A minibinder against reactive intermediate/imine deaminase

The surface of reactive intermediate/imine deaminase considered here lies around its N-terminus. It comprises a short strand, the proline-containing loop that follows, part of a neighbouring strand and the end of a helix.

The target sequence is: MSKIGISPPGTKTYAPYTPAVVVGNHVWLSGQINIDAGDDIVSQTKGTLEKIDALLADAGTSKHDLVFVQVLLKTMDFYAPMNEVYGAWLEGVEVKPTRAAFAVDALPADALVEIVVQAVKSD

The starting design, an 89-residue minibinder, is: SSTYTLLIGSGEEGLEVEYPADGSDEELEEMEELLREFAEENDLTATFNIEELDDPAYSRALNATFTSEDLSQAEISAALIAFFQRKAQ

This is the structural model for those sequences.
Amino acid sequence: MSKIGISPPGTKTYAPYTPAVVVGNHVWLSGQINIDAGDDIVSQTKGTLEKIDALLADAGTSKHDLVFVQVLLKTMDFYAPMNEVYGAWLEGVEVKPTRAAFAVDALPADALVEIVVQAVKSD
Amino acid sequence: SSTYTLLIGSGEEGLEVEYPADGSDEELEEMEELLREFAEENDLTATFNIEELDDPAYSRALNATFTSEDLSQAEISAALIAFFQRKAQ
């Protein structure tokens, strides 16, 4: 069975995780954050989803093939503004993915949001 | 079944591929031959170089960059993944 790693250019092969992995038609992404997108939840959600779009494309798929999304939030106060950005991002997706969303004590690099996704590619 | 470990990502100049290897010239030559076959099947322009690595597991990497007049980087990536999935069977 093939297991193919997807990583941004310049990442060394000895990194402790792979940004995306393809096994058959199933695509697994590491959780994504984007603190450089801004200091607020709207900016970070939008920027994180843009990184996810890029990784999915490098893995040969898109958000239209998503089956599962996990949204980790610094606080549930961020749920409504995150959900507005997320809903707009999925505009045009015929069957939206399943989702879990919840608050955590802390995220890497003091991120406000982290998003984990899986996709299943069409043959 | 074979397992291929390739690092694939979109770069400024094209779709970038890195194949890390732990040693033999034959291993690198075999992978380059596969990547050239892939490029020919898809009418891609390909450039190659070998990079020395400072890594305990891998001494060298074969690097390739693919471009196309017709395919986007995302389309090249999808084709590359499919190519290696077929070869692994």

All structures and all effects on binding described here are computed, and none has been measured. Each mutant is made from the running best, initially the starting design, and compared with it. Its replacements are carried forward only if it becomes the new running best.

The predicted effect of T3H+I8Y+A88L on affinity is detrimental. These replacements lie in the binder's opening loop, first strand and second helix, respectively. Neither the starting design nor the mutant can be placed reliably on the target, so no contact explains the difference.

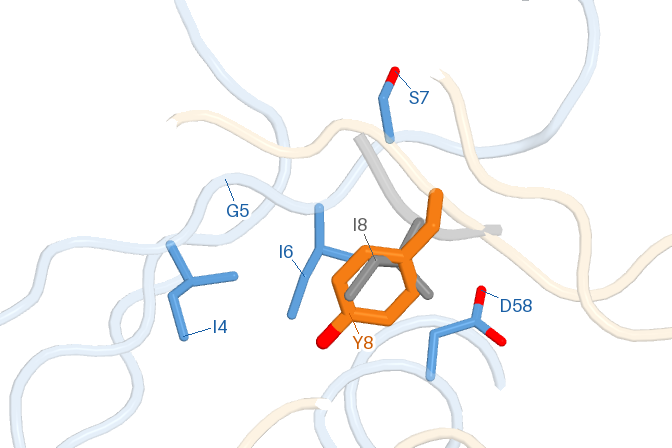
Binder replacement I8Y, with the old side chain in gray, the new one in orange, and target I4, G5, I6, S7 and D58 in blue. Each close-up shows one of several predicted models, with close polar atoms joined by dashes; the discussion ignores those that don't recur across predictions.

Adding S10Q+E16I+Q85L to the binder should make binding weaker, by the prediction. The changes fall in the first strand, second strand and second helix, and two trade polar groups for hydrocarbon. The binding geometry stays uncertain, leaving the cause open.

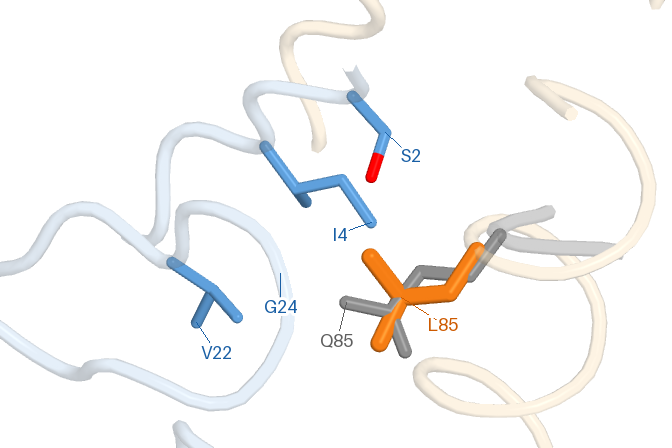
Binder replacement Q85L with target S2, I4, V22 and G24.

For S1E+S2H, the prediction points to little or no change in affinity. Two serines at the binder's tip give way to larger polar residues, and the complex remains too poorly defined to interpret.

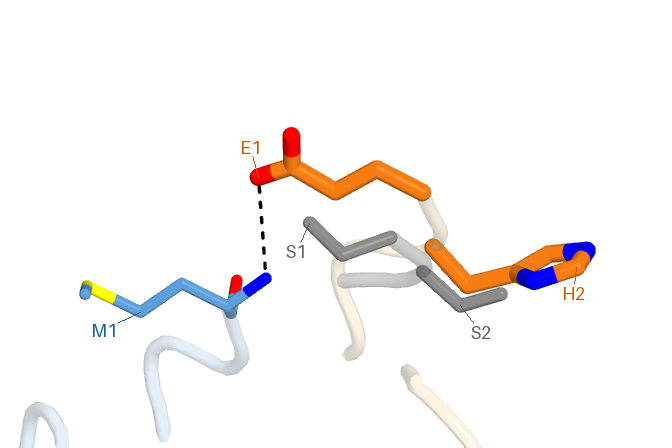
Binder replacements S1E and S2H with target M1.

S1N+E16D in the binder is expected to leave affinity about the same. Both replacements are conservative, keeping the terminus polar and the second-strand side chain acidic. No definite binding mode emerges, and the starting design remains the running best.

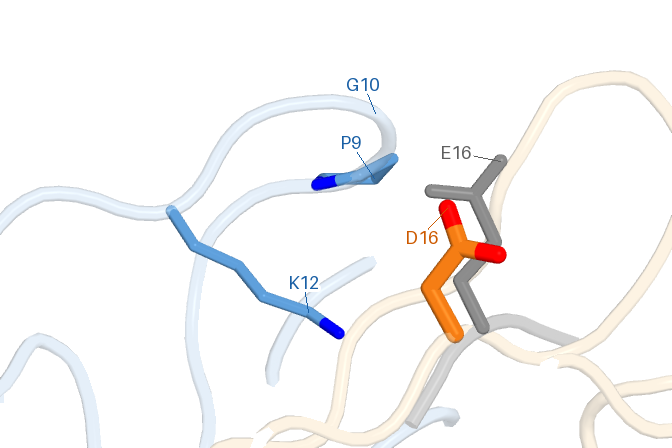
Binder replacement E16D with target P9, G10 and K12.

The predicted effect of S2K+I8V+G9T on affinity is beneficial, and this mutant becomes the running best. The binder now settles with its first strand alongside the target's N-terminal strand. Binder V8 forms backbone hydrogen bonds with target G5 and S7 and rests against target I4 and I6. Binder T9 touches target S7, while binder K2 pairs through its backbone with target M1. Valine and threonine both favor extended chains, which may encourage the pairing, although no replacement is isolated.

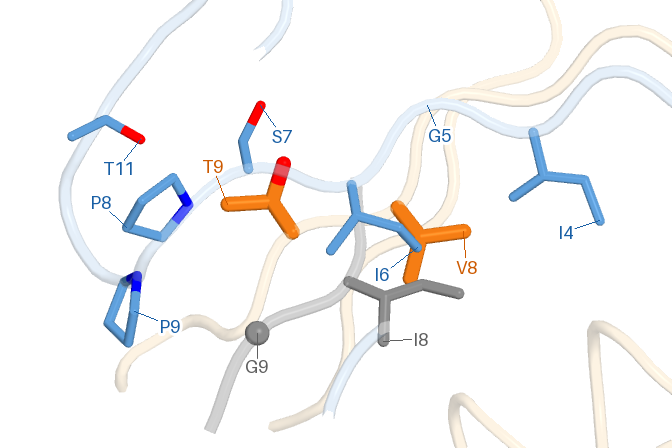
Binder replacements I8V and G9T with target I4 through P9 and T11.

Adding L6I+V8I is predicted to make binding weaker. In the running best, binder L6 pairs with the backbone of target K3 and G5 and, like binder V8, contacts target I4. The mutant has no dependable placement. Since isoleucine also favors strands, side-chain shape probably matters here as well.

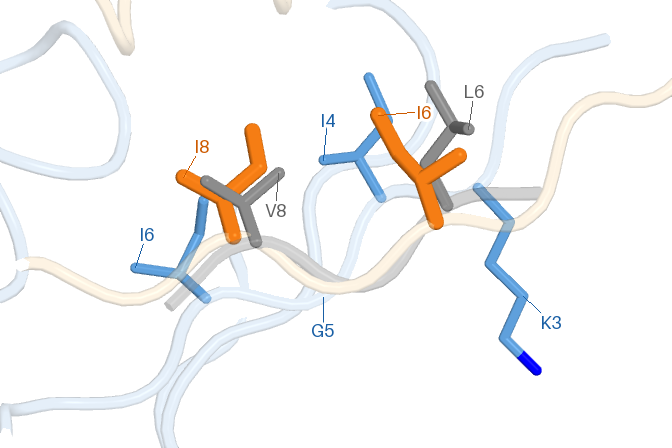
Binder replacements L6I and V8I with target K3, I4, G5 and I6.

For K2F+T5V+L6F+F84Y, the prediction flags a large loss of affinity. Three replacements fall in or beside the pairing strand, and the fourth alters a helix residue that only grazes target S2 and I4. The defined complex disappears. An aromatic ring at binder position 6 might crowd the strand, but the causes cannot be separated.

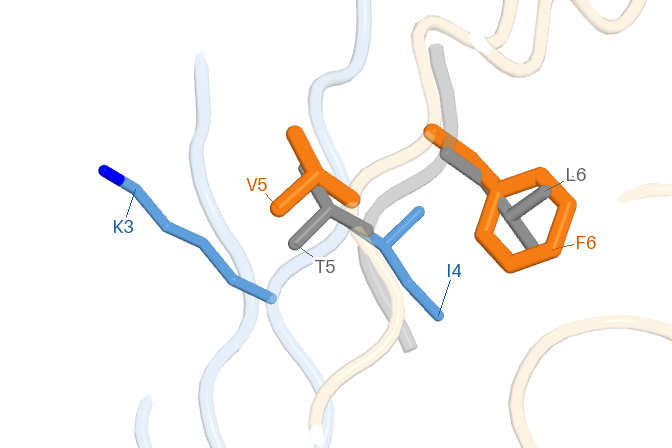
Binder replacements T5V and L6F with target K3 and I4.

S10Y+A78H in the binder is expected to leave affinity essentially intact. Binder S10 touches only target P9, whereas the tyrosine also reaches target P8 and D58 and hydrogen-bonds to the backbone of target S7 and D58. Binder H78 turns a glancing contact with target G60 into packing and bonds to the backbone of target A57. These extra contacts bring no predicted advantage, and neither replacement is kept.

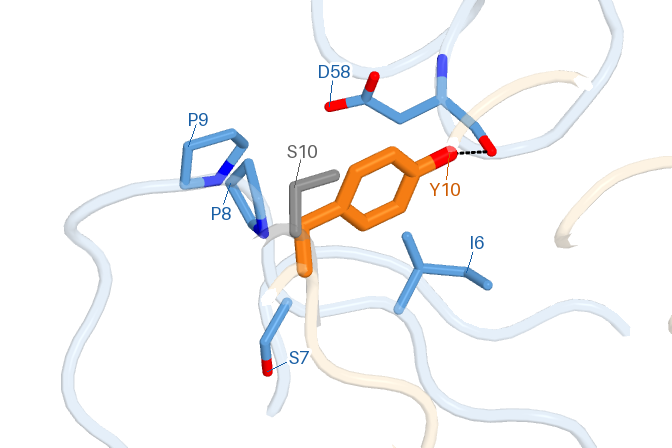
Binder replacement S10Y with target S7, P8, P9 and D58.

The predicted effect of A78L+I81G on affinity is strongly detrimental. Binder I81, on the second helix, sits against a hydrophobic patch of target I4, V22 and A59, and the mutant no longer docks convincingly. Glycine removes that side chain and tends to destabilize helices, making it the likelier cause, though leucine near target D58 and G60 may contribute.

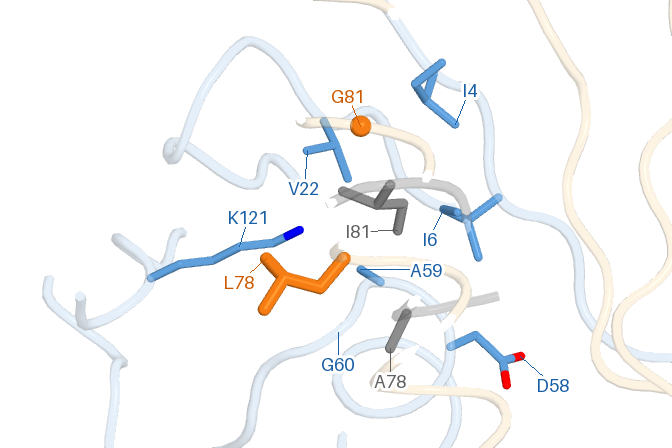
Binder replacements A78L and I81G with target I4, V22, D58, A59 and G60.

Adding L7R+Q85L should make predicted binding no different. Binder position 7 exchanges packing against target G5 for a hydrogen bond to the backbone of target T13. Binder position 85 makes the opposite trade, from hydrogen bond to packing, at target G24. The changes may each be neutral, or they may cancel.

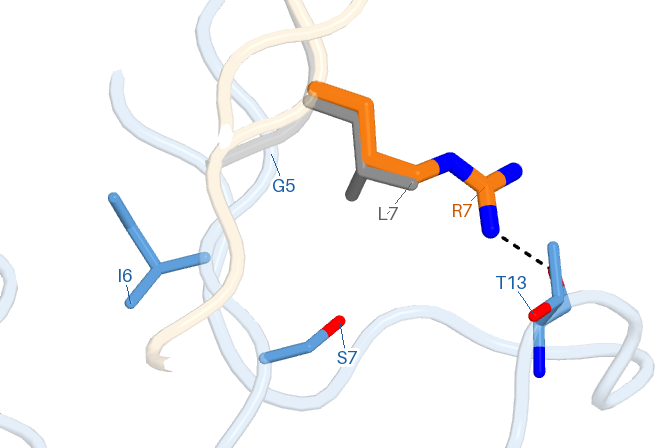
Binder replacement L7R with target G5, I6, S7 and T13.

For T5I+T9S+A78F+Q85N, the prediction flags a large loss of affinity. In the running best, binder T9 meets target S7 and binder Q85 bonds to the backbone of target G24, while the other two positions make only marginal contact. Asparagine may be too short for that bond, or phenylalanine too bulky for its site, but the mutant's placement is too uncertain to tell.

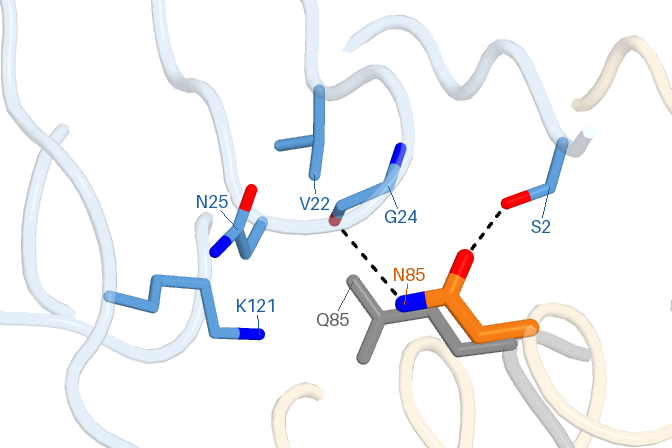
Binder replacement Q85N with target S2, V22, G24 and N25.

Y4Q+Q85K in the binder is expected to leave affinity about the same. Binder Q4 preserves backbone pairing with target M1 and K3 and adds a hydrogen bond to target S2. Binder K85 forms a salt bridge with target D123 in place of the bond to target G24. Contacts with target M1 and G5 are lost elsewhere, perhaps offsetting these additions.

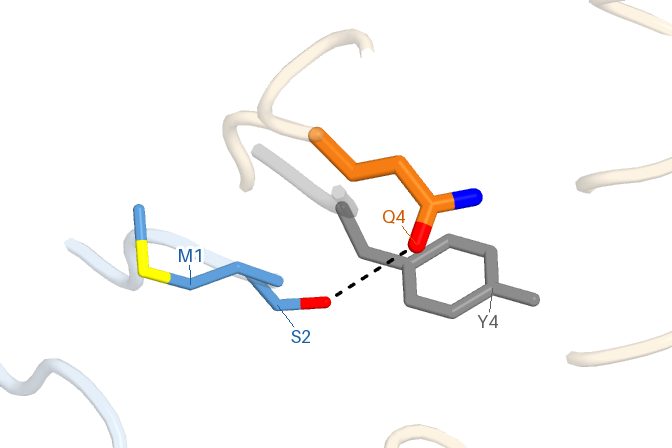
Binder replacement Y4Q with target M1 and S2.

The predicted effect of T3N+L7R+T9G+E33R on affinity is beneficial, giving a new running best. The strand pairing shifts, so that binder Y4 pairs with target K3 and G5, and binder L6 with target G5 and S7. Where leucine touches target G5, the longer, polar R7 lies against target S7 and T11 and hydrogen-bonds to target T13 and the T11 backbone. Binder N3 bonds to the backbone of target K3, replacing a faint contact with target M1. Binder G9 gives up packing against target S7, and binder R33 has no lasting contact. Arginine brings no net gain alongside Q85L, so its value may depend on the accompanying changes.

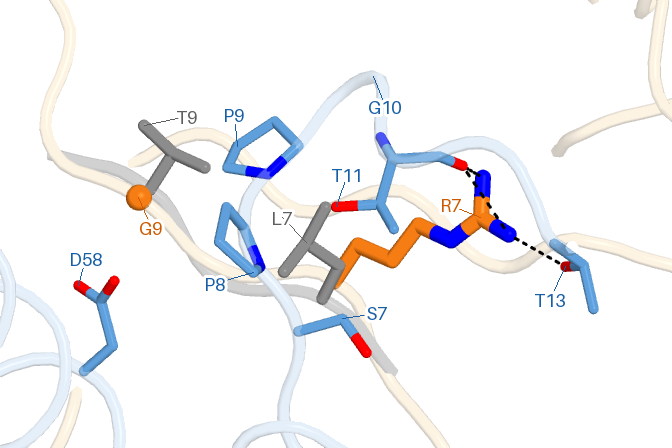
Binder replacements L7R and T9G with target S7, P9, T11, T13 and D58, the old binder laid onto the new pose.

Adding L6N+F84M is predicted to make binding much weaker. Binder N6 keeps the backbone bonds to target G5 and S7, and binder position 84 still only brushes target I4. A bond from binder A88 to target S2 is lost, but the contacts hardly explain so large a drop. Asparagine's low strand propensity is one possible reason.

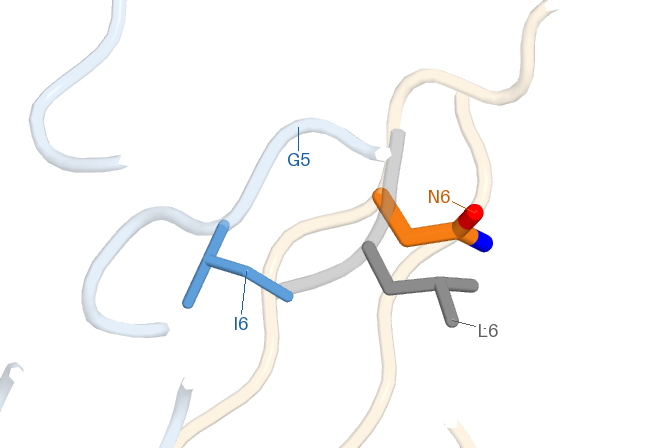
Binder replacement L6N with target G5 and I6.

For N3T+R7N, the prediction flags a large loss of affinity. Both new side chains merely skim the target, giving up their predecessors' hydrogen bonds to target K3, T11 and T13. The binder shifts, and its V8 again pairs with target G5. This suggests that binder N3, R7 or both hold the newer strand alignment in place.

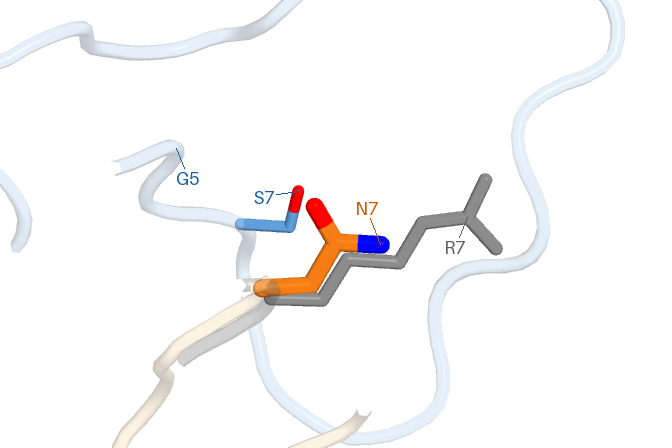
Binder replacement R7N with target G5 and S7, the old binder laid onto the new pose.

E18G+Q85P in the binder is expected to lower affinity sharply. Hydrogen bonds from binder E18 and Q85 to the backbone of target G10 and G24, respectively, both disappear, although proline still touches target I4. Glycine in a strand and proline in a helix may also weaken the binder's own fold.

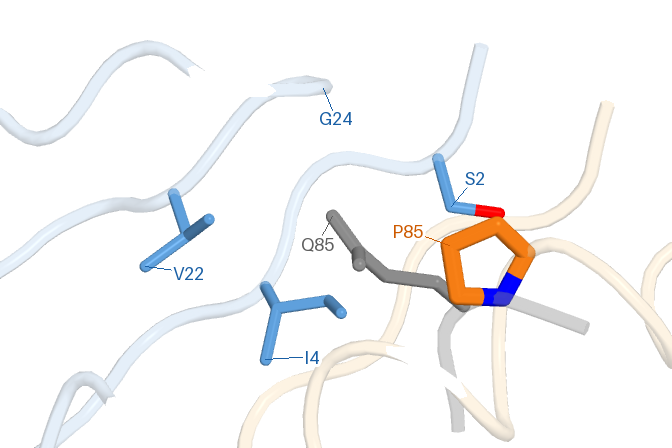
Binder replacement Q85P with target S2, I4, V22 and G24.

The predicted effect of T5Y+D55E on affinity is strongly beneficial, and both replacements enter the running best. Binder T5 contacts only target G5, whereas tyrosine covers target G5, S7 and T18 and hydrogen-bonds to S7. Having no side chain, the target glycine plausibly leaves room for a flat ring. In a binder loop, E55 trades a bond to the backbone of target T13 for packing against the oppositely charged target K12. The share of each replacement is unresolved.

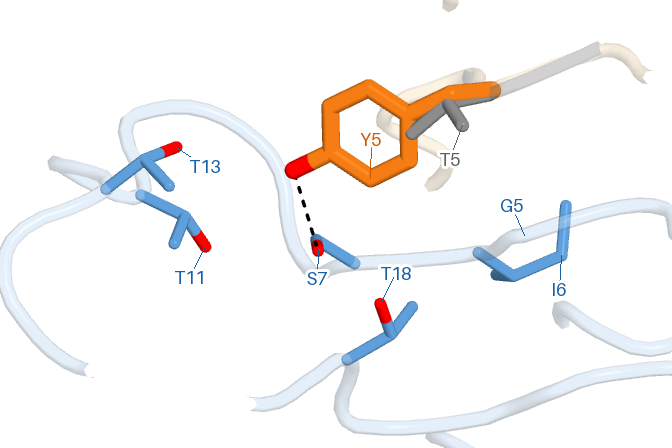
Binder replacement T5Y with target G5, S7, T13 and T18.

Adding Y4F+L6F+I81Q should make predicted binding much weaker. Backbone pairing survives, and packing against target I4 passes from binder position 4 to position 6. Binder Q81, however, retains only target A59 from the patch of I6, V22 and A59 that isoleucine covers, and bonds to target G10 and S2 vanish elsewhere. A polar amide probably suits this patch poorly, in keeping with the loss in the mutant containing I81G.

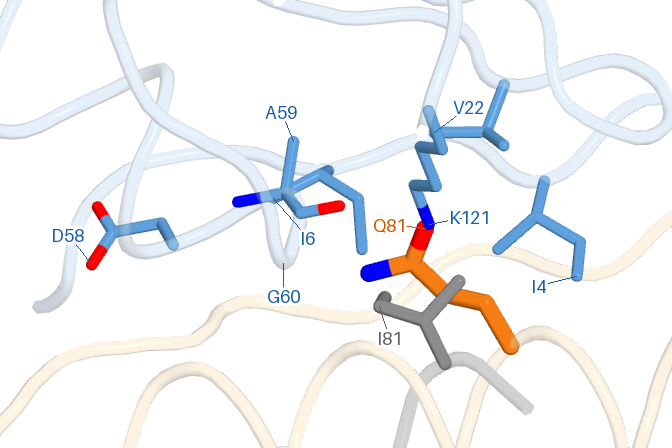
Binder replacement I81Q with target I4, I6, V22 and A59.

For E16I+F84M, the prediction flags a gain in affinity, and the mutant becomes the running best. Binder E16 scarcely reaches target P9, whereas isoleucine presses against its nonpolar ring. Binder E18 now also meets that proline, and binder E55 bonds to the backbone of target T13. Binder M84, like phenylalanine, only grazes target I4. The contacts point toward I16, but each replacement also occurs in an earlier losing mutant, and neither is tested alone.

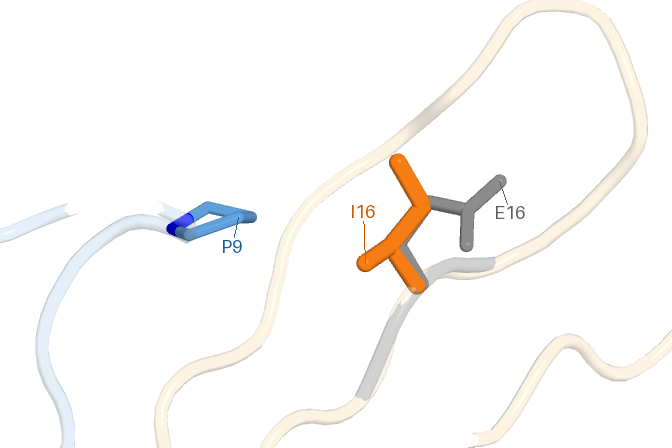
Binder replacement E16I with target P9.

This mutant is the best design overall, with a confidently modelled interface and far better predicted binding than the start. It carries S2K+T3N+T5Y+L7R+I8V+E16I+E33R+D55E+F84M, position 9 having returned to glycine.

Its sequence is: SKNYYLRVGSGEEGLIVEYPADGSDEELEEMERLLREFAEENDLTATFNIEELDEPAYSRALNATFTSEDLSQAEISAALIAFMQRKAQ

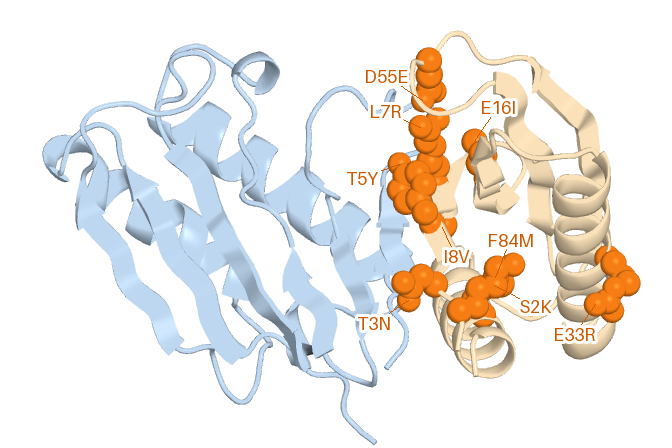
The final complex, with the target in pale blue, the binder in pale orange and side chains that differ from the start as orange spheres.

The predictions favor a binder that pairs its backbone with target K3, G5 and S7, here through binder Y4, L6 and a compact V8. Around this pairing they favor tyrosine at binder position 5 over target G5, a long hydrogen-bond donor such as arginine at 7 reaching target T11 and T13, and asparagine at 3. The target loop from P9 to T13 is met by a nonpolar residue at binder position 16 and glutamates at 18 and 55. On the binder's second helix, position 81 appears to need a hydrophobic side chain for target I6, V22 and A59, while position 85 can accommodate glutamine, leucine or lysine.

Because replacements are always tested in groups, the cautions are inferences too. On the binder, the predictions disfavor exchanging L6 for isoleucine, phenylalanine or asparagine, enlarging V8, shortening R7 to asparagine, placing glycine or glutamine at 81, and introducing glycine at 18 or proline at 85. Additional contacts alone do not ensure tighter predicted binding.